# A minibinder against a SocA-like Panacea domain

A histidine in a β-strand distinguished this site on an antitoxin SocA-like Panacea domain-containing protein, because its backbone was available for hydrogen bonding to a partner. Nearby lay a glutamate, a tyrosine, several aliphatic side chains and a glycine-leucine-proline loop. An 80-residue helical minibinder was varied against this surface, and each variant was compared with the baseline, the best design up to that point. All structures and outcomes were obtained by computation, and none was measured in an experiment.

Target sequence, possibly one domain of the full protein: METLPSVIQTDYKKLEQVLHYIIHHVGGLPHVGEPVLHKLLYFCDFDYYEMYEEPLTGEQYRKLELGPAPIDFDNTIQSLETQSKIVKLEVHYHGHPQEKFISLDEPDVSLLSARQLEVINETLERLSSMNATQISAFSHQDMPWKATEDKEIIDYELVFYRDPLTSVREYE

Starting binder: MRLTPRERAARRRAKRIARWIVRNMTPETRAQYDAFIRANGPEEAAELGDVDGPDNDGDPAGDILLALFTAFARDFARNQ

Structure prediction before any mutation:
């Protein structure tokens, strides 16, 4: 018997393309490491869902203390590394070790529509200047994170309860 | 062949990123970078010098740095 299909499921091929695209465009910036990438990916997914009521990647995010975290991040990075599309390098940032994720190739965006890319680009333009502390604090203001219990999966439908601080959609 | 304004901007950004990363590598990564440069740097610099210089980018040291960093990053990826 089919389960209730309220659960959005990860499109791993789209997740891979979106993550590579993000890394290609902003991954090299000094303040961008894994924590910032987690939140940029989250906002791409949740902002797209708010705007169009359909999933971008469909990735699942867990509520963690420092903000939403994609459950498939490490596996997706490993896939991109195996394909030689990205590399991880260690640097020091403000006296602390940080992994930099560096794109080696132009990202494949063949699975992404013009509308999807537009949302990704706008999300990166708005948020990619934030460092880890800033984007974590911003995510704490987001209703989907606030309304989810610790360590649980964040429900996409909670975007429709956003206040104007984080909402990307005008309602009547 | 001339780069478009958008391509020139992207190239300048890539140079800034490469410089920052090289300056901030951990000791372990820096040792691998320095070894790569010692083994391969003259050859990569010579390949860059074989191109008639662009009409004017005004930053030939940055061009060399970007080429060497890019080659290192690809080599580092292959050896993971």
């Amino acid at each position: 018997m089919e389960t209730l299909p309220s659960v959005i499921q990860t499109d791993y091929k789209k997740l891979e393309q979106v993550l590579h695209y993000i890394i290609h465009h902003v991954g090299g910036l000094p303040h961008v490491g894994e924590p910032v990438l987690h939140k940029l990916l989250y906002f791409c997914d949740f902002d797209y869902y708010e705007m169009y009521e359909e999933p971008l990647t469909g990735e699942q995010y867990r509520k963690l203390e420092l903000g939403p975290a994609p459950i498939d991040f490490d596996n997706t990075i490993q896939s991109l590394e195996t394909q030689s599309k990205i590399v991880k390098l260690e640097v020091h940032y403000h006296g602390h070790p940080q992994e930099k994720f560096i794109s080696l190739d132009e990202p494949d965006v063949s699975l992404l529509s013009a509308r999807q890319l537009e949302v990704i680009n706008e999300t990166l333009e708005r948020l990619s200047s934030m460092n880890a502390t800033q984007i974590s604090a911003f995510s704490h203001q987001d209703m989907p994170w606030k309304a989810t219990e610790d360590k649980e999966i964040i429900d996409y439908e909670l975007v429709f309860y956003r206040d104007p601080l984080t909402s990307v959609r005008e309602y009547e | 062949m001339r780069l478009t304004p958008r391509e020139r901007a992207a190239r300048r950004r890539a140079k800034r990123i490469a410089r920052w990363i090289v300056r901030n590598m951990t000791p372990e990564t820096r040792a691998q970078y320095d070894a790569f440069i010692r083994a391969n740097g003259p050859e990569e610099a010579a390949e860059l010098g074989d191109v008639d210089g662009p009409d004017n980018d005004g930053d030939p040291a940055g061009d060399i740095l970007l080429a060497l960093f890019t080659a290192f990053a690809r080599d580092f990826a292959r050896n993971q």

In the starting model, the binder's first helix set I17 against target G28, W20 against target P30, V91 and Y93, and I21 against target I102. Binder N24 made a backbone-to-backbone hydrogen bond with the histidine, H92, and T26 in the following loop lay along target E90, V91 and H92. From the binder's fourth helix, F69 and F76 met target L89, A77 met target V87, and R74 both leaned on target L104 and hydrogen-bonded to its backbone.

## I21→F and T26→K

Under I21→F and T26→K, the predicted affinity of the binder moved downward. Isoleucine had touched target I102 and threonine the strand from E90 to H92, but the variant could not be placed reliably on the target. An aromatic ring and a long, charged side chain could each have crowded the interface, and this variant did not separate their effects.

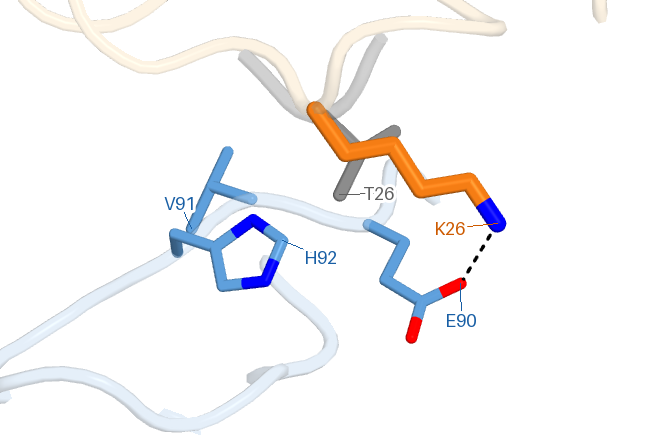
T26→K beside target E90, V91 and H92, with the old side chain in gray, the new one in orange and the target's residues in blue. Throughout, dashed lines are the polar contacts of just the one model drawn; the discussion ignores those that don't recur across predictions.

## M25→R and R74→L

After M25→R and R74→L, modelled binding of the target deteriorated, and no dependable arrangement of the complex emerged. Binder M25, in the loop, had only grazed target E90 and V91. At position 74, a leucine side chain could not supply the hydrogen bond that arginine had donated to the backbone of target L104. Either that loss or the new charge in the loop may have been responsible.

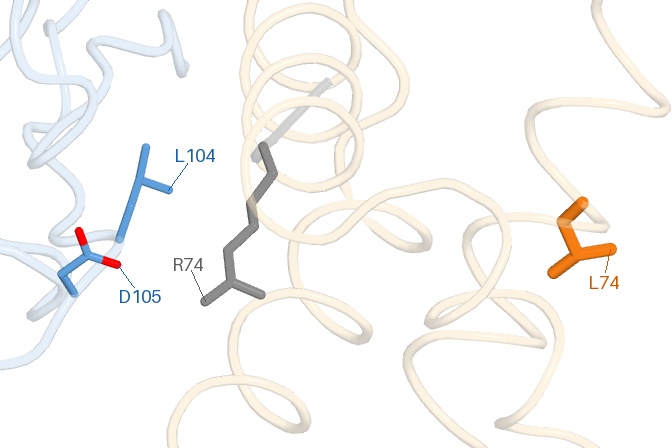
R74→L near target L104 and D105, with the variant laid onto the earlier design's pose.

## M25→Q

Taken alone, M25→Q gave a variant predicted to bind less tightly than the baseline. Its position on the target was uncertain, and methionine's faint contact with target E90 and V91 hardly explained the loss. The nonpolar side chain may have helped to organize the binder's own loop in a way that a polar one could not.

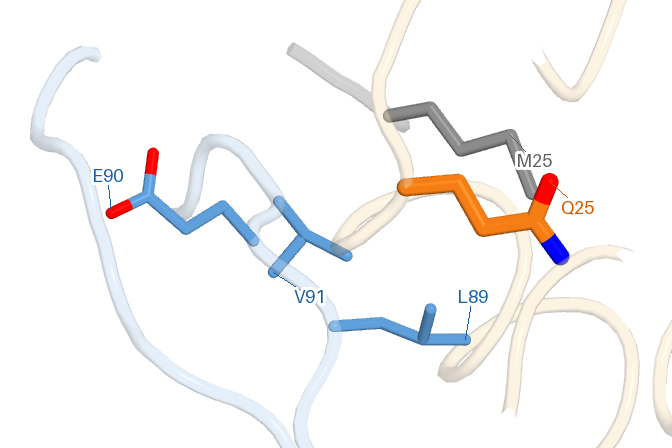
M25→Q near target L89, E90 and V91, with the variant superimposed on the earlier pose.

## I21→E

The computed change in binding for I21→E was a decrease. The original isoleucine had made a hydrophobic contact with target I102, whereas the variant had no well-defined binding mode. A carboxylate is costly to strip of water, which probably made it a poor substitute against this aliphatic surface.

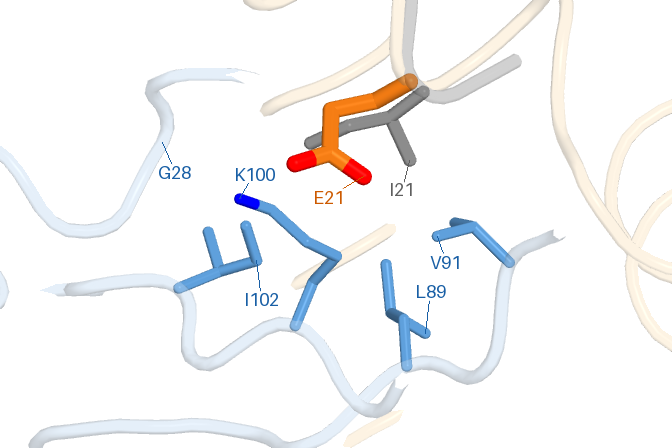
I21→E with target G28, L89, V91, K100 and I102.

## R74→S and F76→Y

With R74→S and F76→Y in place, the binder was predicted to underperform the baseline. The model was too uncertain to assign new contacts to either fourth-helix residue. Serine was probably too short to reach the backbone of target L104 as arginine had, and tyrosine added a hydroxyl to the ring that had rested on target L89. Neither substitution could be blamed individually.

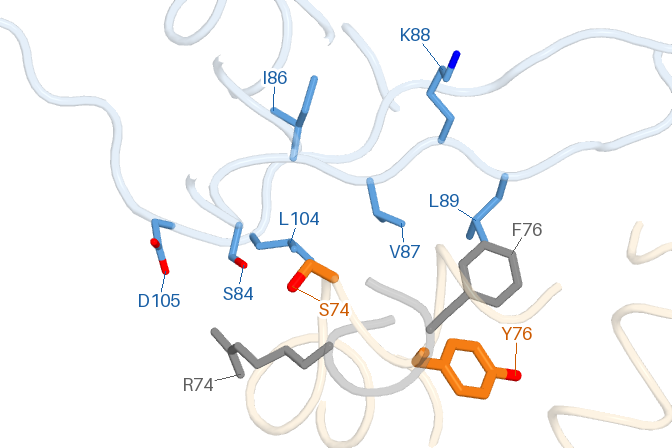
R74→S and F76→Y, overlaid on the earlier pose, with target residues including V87, L89 and L104.

## I21→F

When I21→F was examined by itself, predicted binding worsened. A model with isoleucine against target I102 gave way to one with no trustworthy placement. Since phenylalanine is also hydrophobic, size and shape seemed to matter here. This substitution was sufficient to account for a loss in the first variant, which left the effect of T26→K unknown.

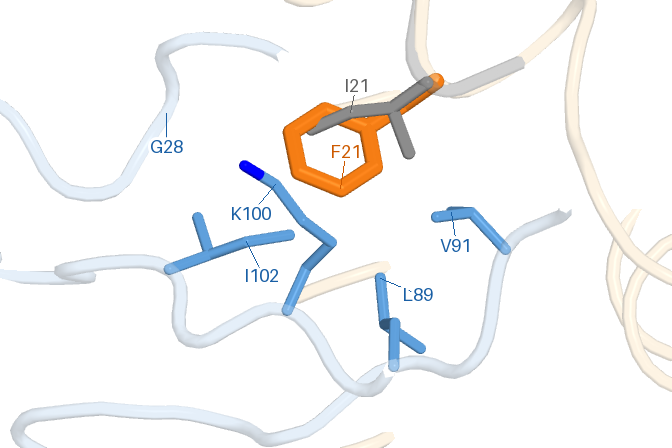
I21→F with target G28, L89, V91, K100 and I102.

## G62→A

Under G62→A, the computed affinity fell. Binder G62, in the fourth helix, had made no persistent contact with the target, and the variant could not be confidently positioned, so contacts offered no explanation. Alanine usually suits a helix better than glycine, but there may have been no room for its methyl group within the binder's fold.

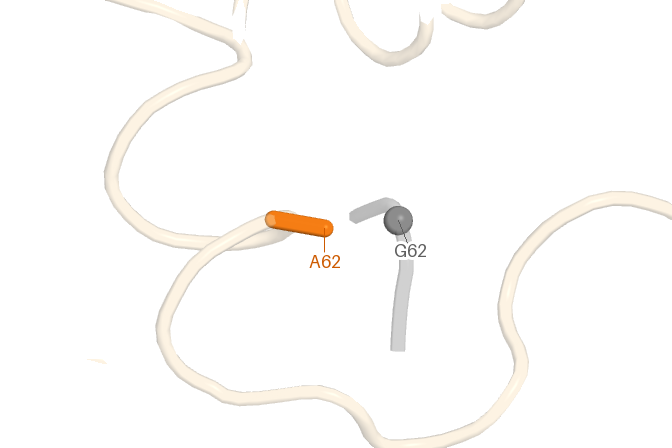
G62→A, laid onto the earlier pose, with no target residue close enough to be drawn.

## T26→I and F69→N

Binding after T26→I and F69→N was predicted to deteriorate, and the geometry of the complex was left unresolved. Isoleucine kept threonine's branched shape but removed its hydroxyl beside target E90, V91 and H92. Asparagine put a small amide in place of the ring that had covered target L89. Either change was a plausible cause, and the starting design remained the baseline.

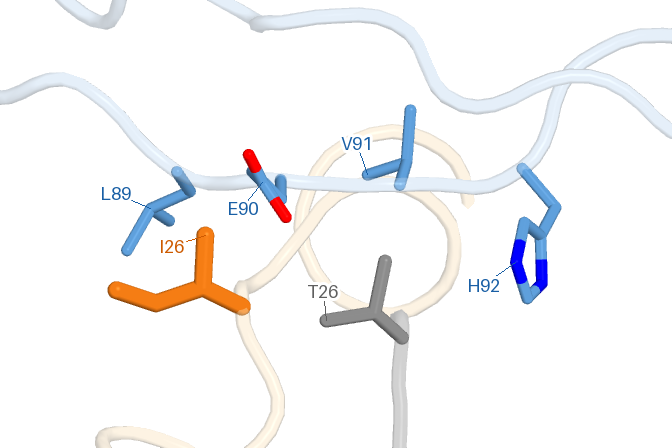
T26→I beside target L89, E90, V91 and H92, with the variant overlaid on the earlier pose.

## P42→L

On its own, the P42→L variant was expected to bind the target more tightly than the baseline. Neither proline nor leucine at this third-helix position kept up any contact with the target, but new interactions appeared elsewhere. Binder T29 formed a hydrogen bond to the backbone of target E90, and binder F72 settled against target L89.

Proline restricts the backbone and lacks an amide hydrogen, so its replacement may have let the helices adjust and present those residues better. L42 was carried forward in the new baseline.

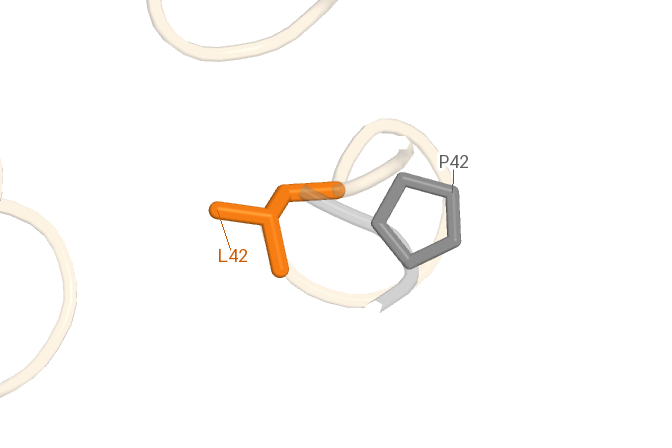
P42→L, with no target residue near enough to be shown.

## I21→T and F76→N

For I21→T together with F76→N, the predicted change in binding was a decline. Where isoleucine had pressed against target I102, threonine only brushed L89, V91, K100 and I102. In the baseline, binder F76 spanned target V87 and L89, and asparagine retained only V87. Both smaller, more polar side chains thus thinned the hydrophobic contact, a likely reason for the result, although their shares could not be separated.

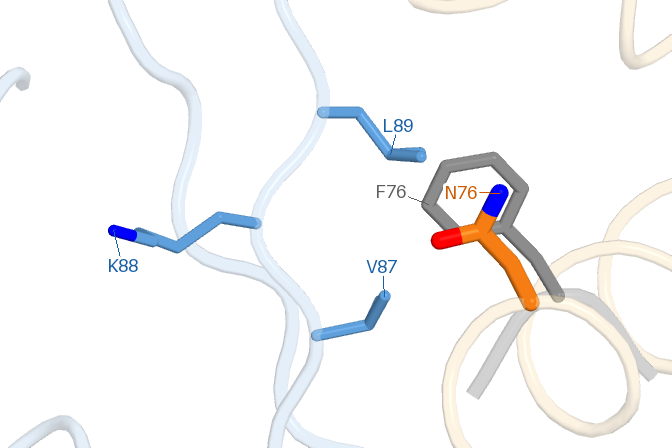
F76→N beside target V87, K88 and L89.

## I21→L and F72→W

Carrying I21→L and F72→W, the binder fell short of the baseline in predicted binding. Leucine preserved the contact with target I102 and also reached K100, while tryptophan met target L89 as phenylalanine had. These contacts did not explain the decline. The altered branching at position 21 or the larger ring at position 72 may have fitted less comfortably despite touching the same partners.

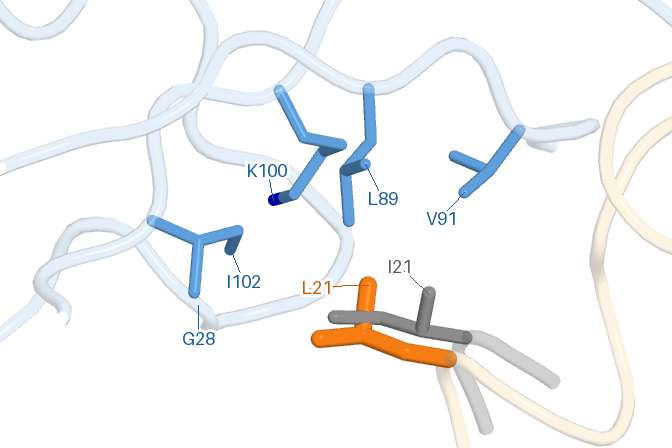
I21→L with target G28, L89, V91, K100 and I102.

## I17→N

In the case of I17→N, predicted binding improved greatly. Isoleucine in the binder's first helix had touched target G28, and asparagine lay against both G28 and L29. Elsewhere, binder I21 lost its contact with target I102, and binder R74 no longer nestled against target L104.

A glycine-containing loop tends to expose its polar backbone, which may have suited a compact amide better than a branched hydrocarbon. No hydrogen bond from the asparagine was identified, however, and the contacts did not fully explain the size of the gain. N17 joined L42 in the baseline.

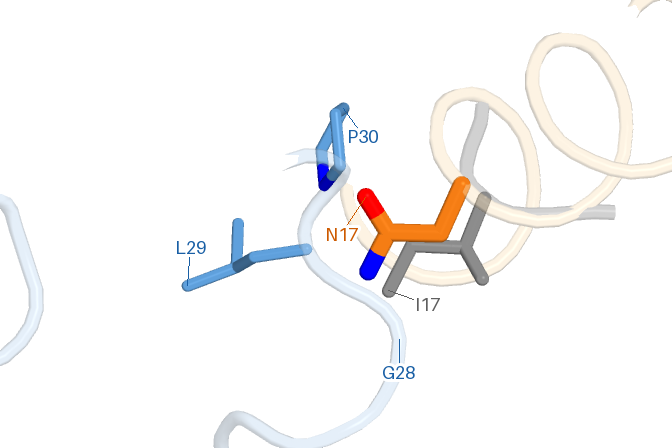
I17→N beside target G28, L29 and P30.

## R13→Q and F76→K

Under R13→Q and F76→K, the modelled affinity moved upward. Arginine in the first helix had made no lasting contact with the target, whereas glutamine rested on target L29. Lysine retained both of phenylalanine's partners, target V87 and L89, presumably through the hydrocarbon portion of its side chain.

The added contact with the target's loop was a reasonable explanation, but neither substitution was isolated. Both were carried forward with N17 and L42.

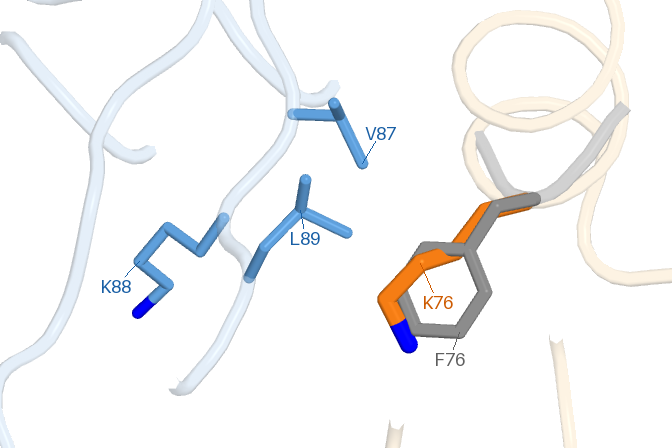
F76→K beside target V87, K88 and L89.

## K76→I

After K76→I, computed binding of the target remained comparable. Isoleucine touched target V87 and L89 just as lysine had, while neighboring binder A77 lost its contact with V87. The result suggested that the positive charge was dispensable and that a wholly nonpolar side chain brought no net advantage. The baseline kept K76.

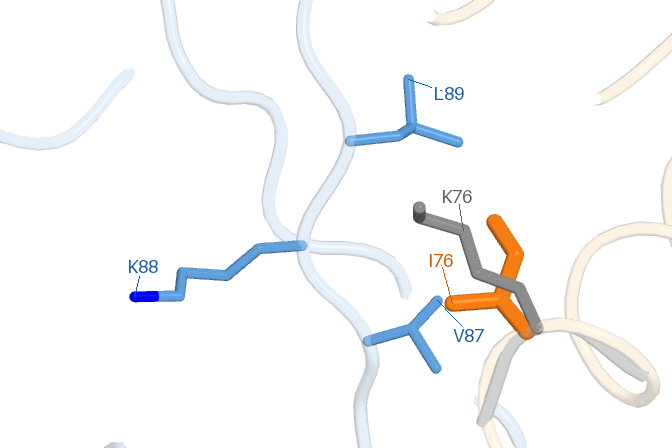
K76→I beside target V87, K88 and L89.

## P5→R

Taken alone, the P5→R variant was predicted to bind about as tightly as the baseline. Position 5 lay near the beginning of the binder's first helix, where neither residue engaged the target steadily. Proline is readily accommodated at the start of a helix, so there may have been little to gain from removing it. The substitution was not retained.

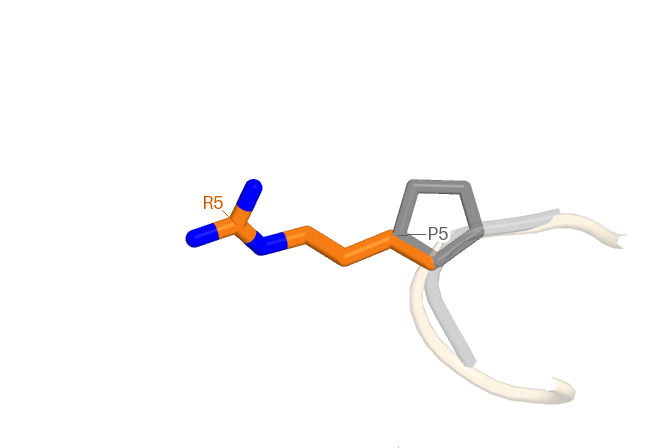
P5→R, with no target residue close enough to appear.

## The resulting design

The best design of the series carried R13→Q, I17→N, P42→L and F76→K. It was predicted to bind far better than the starting design, and its interface was modelled with confidence.

Final binder: MRLTPRERAARRQAKRNARWIVRNMTPETRAQYDAFIRANGLEEAAELGDVDGPDNDGDPAGDILLALFTAFARDKARNQ

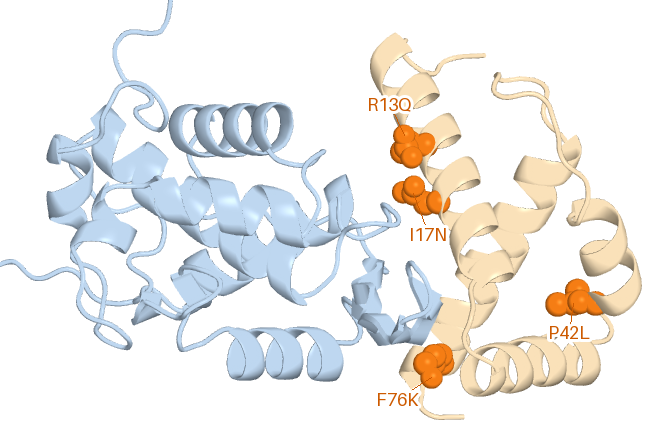
The whole final complex, with the target in pale blue, the binder in pale orange and the side chains that differ from the start as orange spheres.

## What the predictions favored

At the target's G28 and L29, the predictions favored neutral amides on the binder's first helix. The evidence was strongest for N17, which lay against G28 in the final model, while Q13, against L29, had been tested only in a pair. Binder W20 spread its broad ring across target P30, V91 and Y93, although it was never varied.

Along the target strand, recognition relied on hydrogen bonds to the backbone. Binder N24 paired with target H92, and the small hydroxyl-bearing residues T26 and T29 bonded to the backbone of target E90. Binder E28 lay close to the like charge of E90, a possible repulsion that went untested.

The fourth helix supplied nonpolar surface, with binder F69 on target L89 and I102, A77 on V87, and K76 on V87 and L89. Lysine and isoleucine served about equally at position 76. Binder R74 kept its hydrogen bond to the backbone of target L104, and both variants lacking this long donor fared worse, though each carried a second substitution.

Among the binder's supporting positions, the predictions favored leucine over proline at 42 and the retention of I21, M25 and G62. In the backgrounds tested, they argued most directly against an aromatic ring or an acid at 21, glutamine at 25 and even an added methyl group at 62.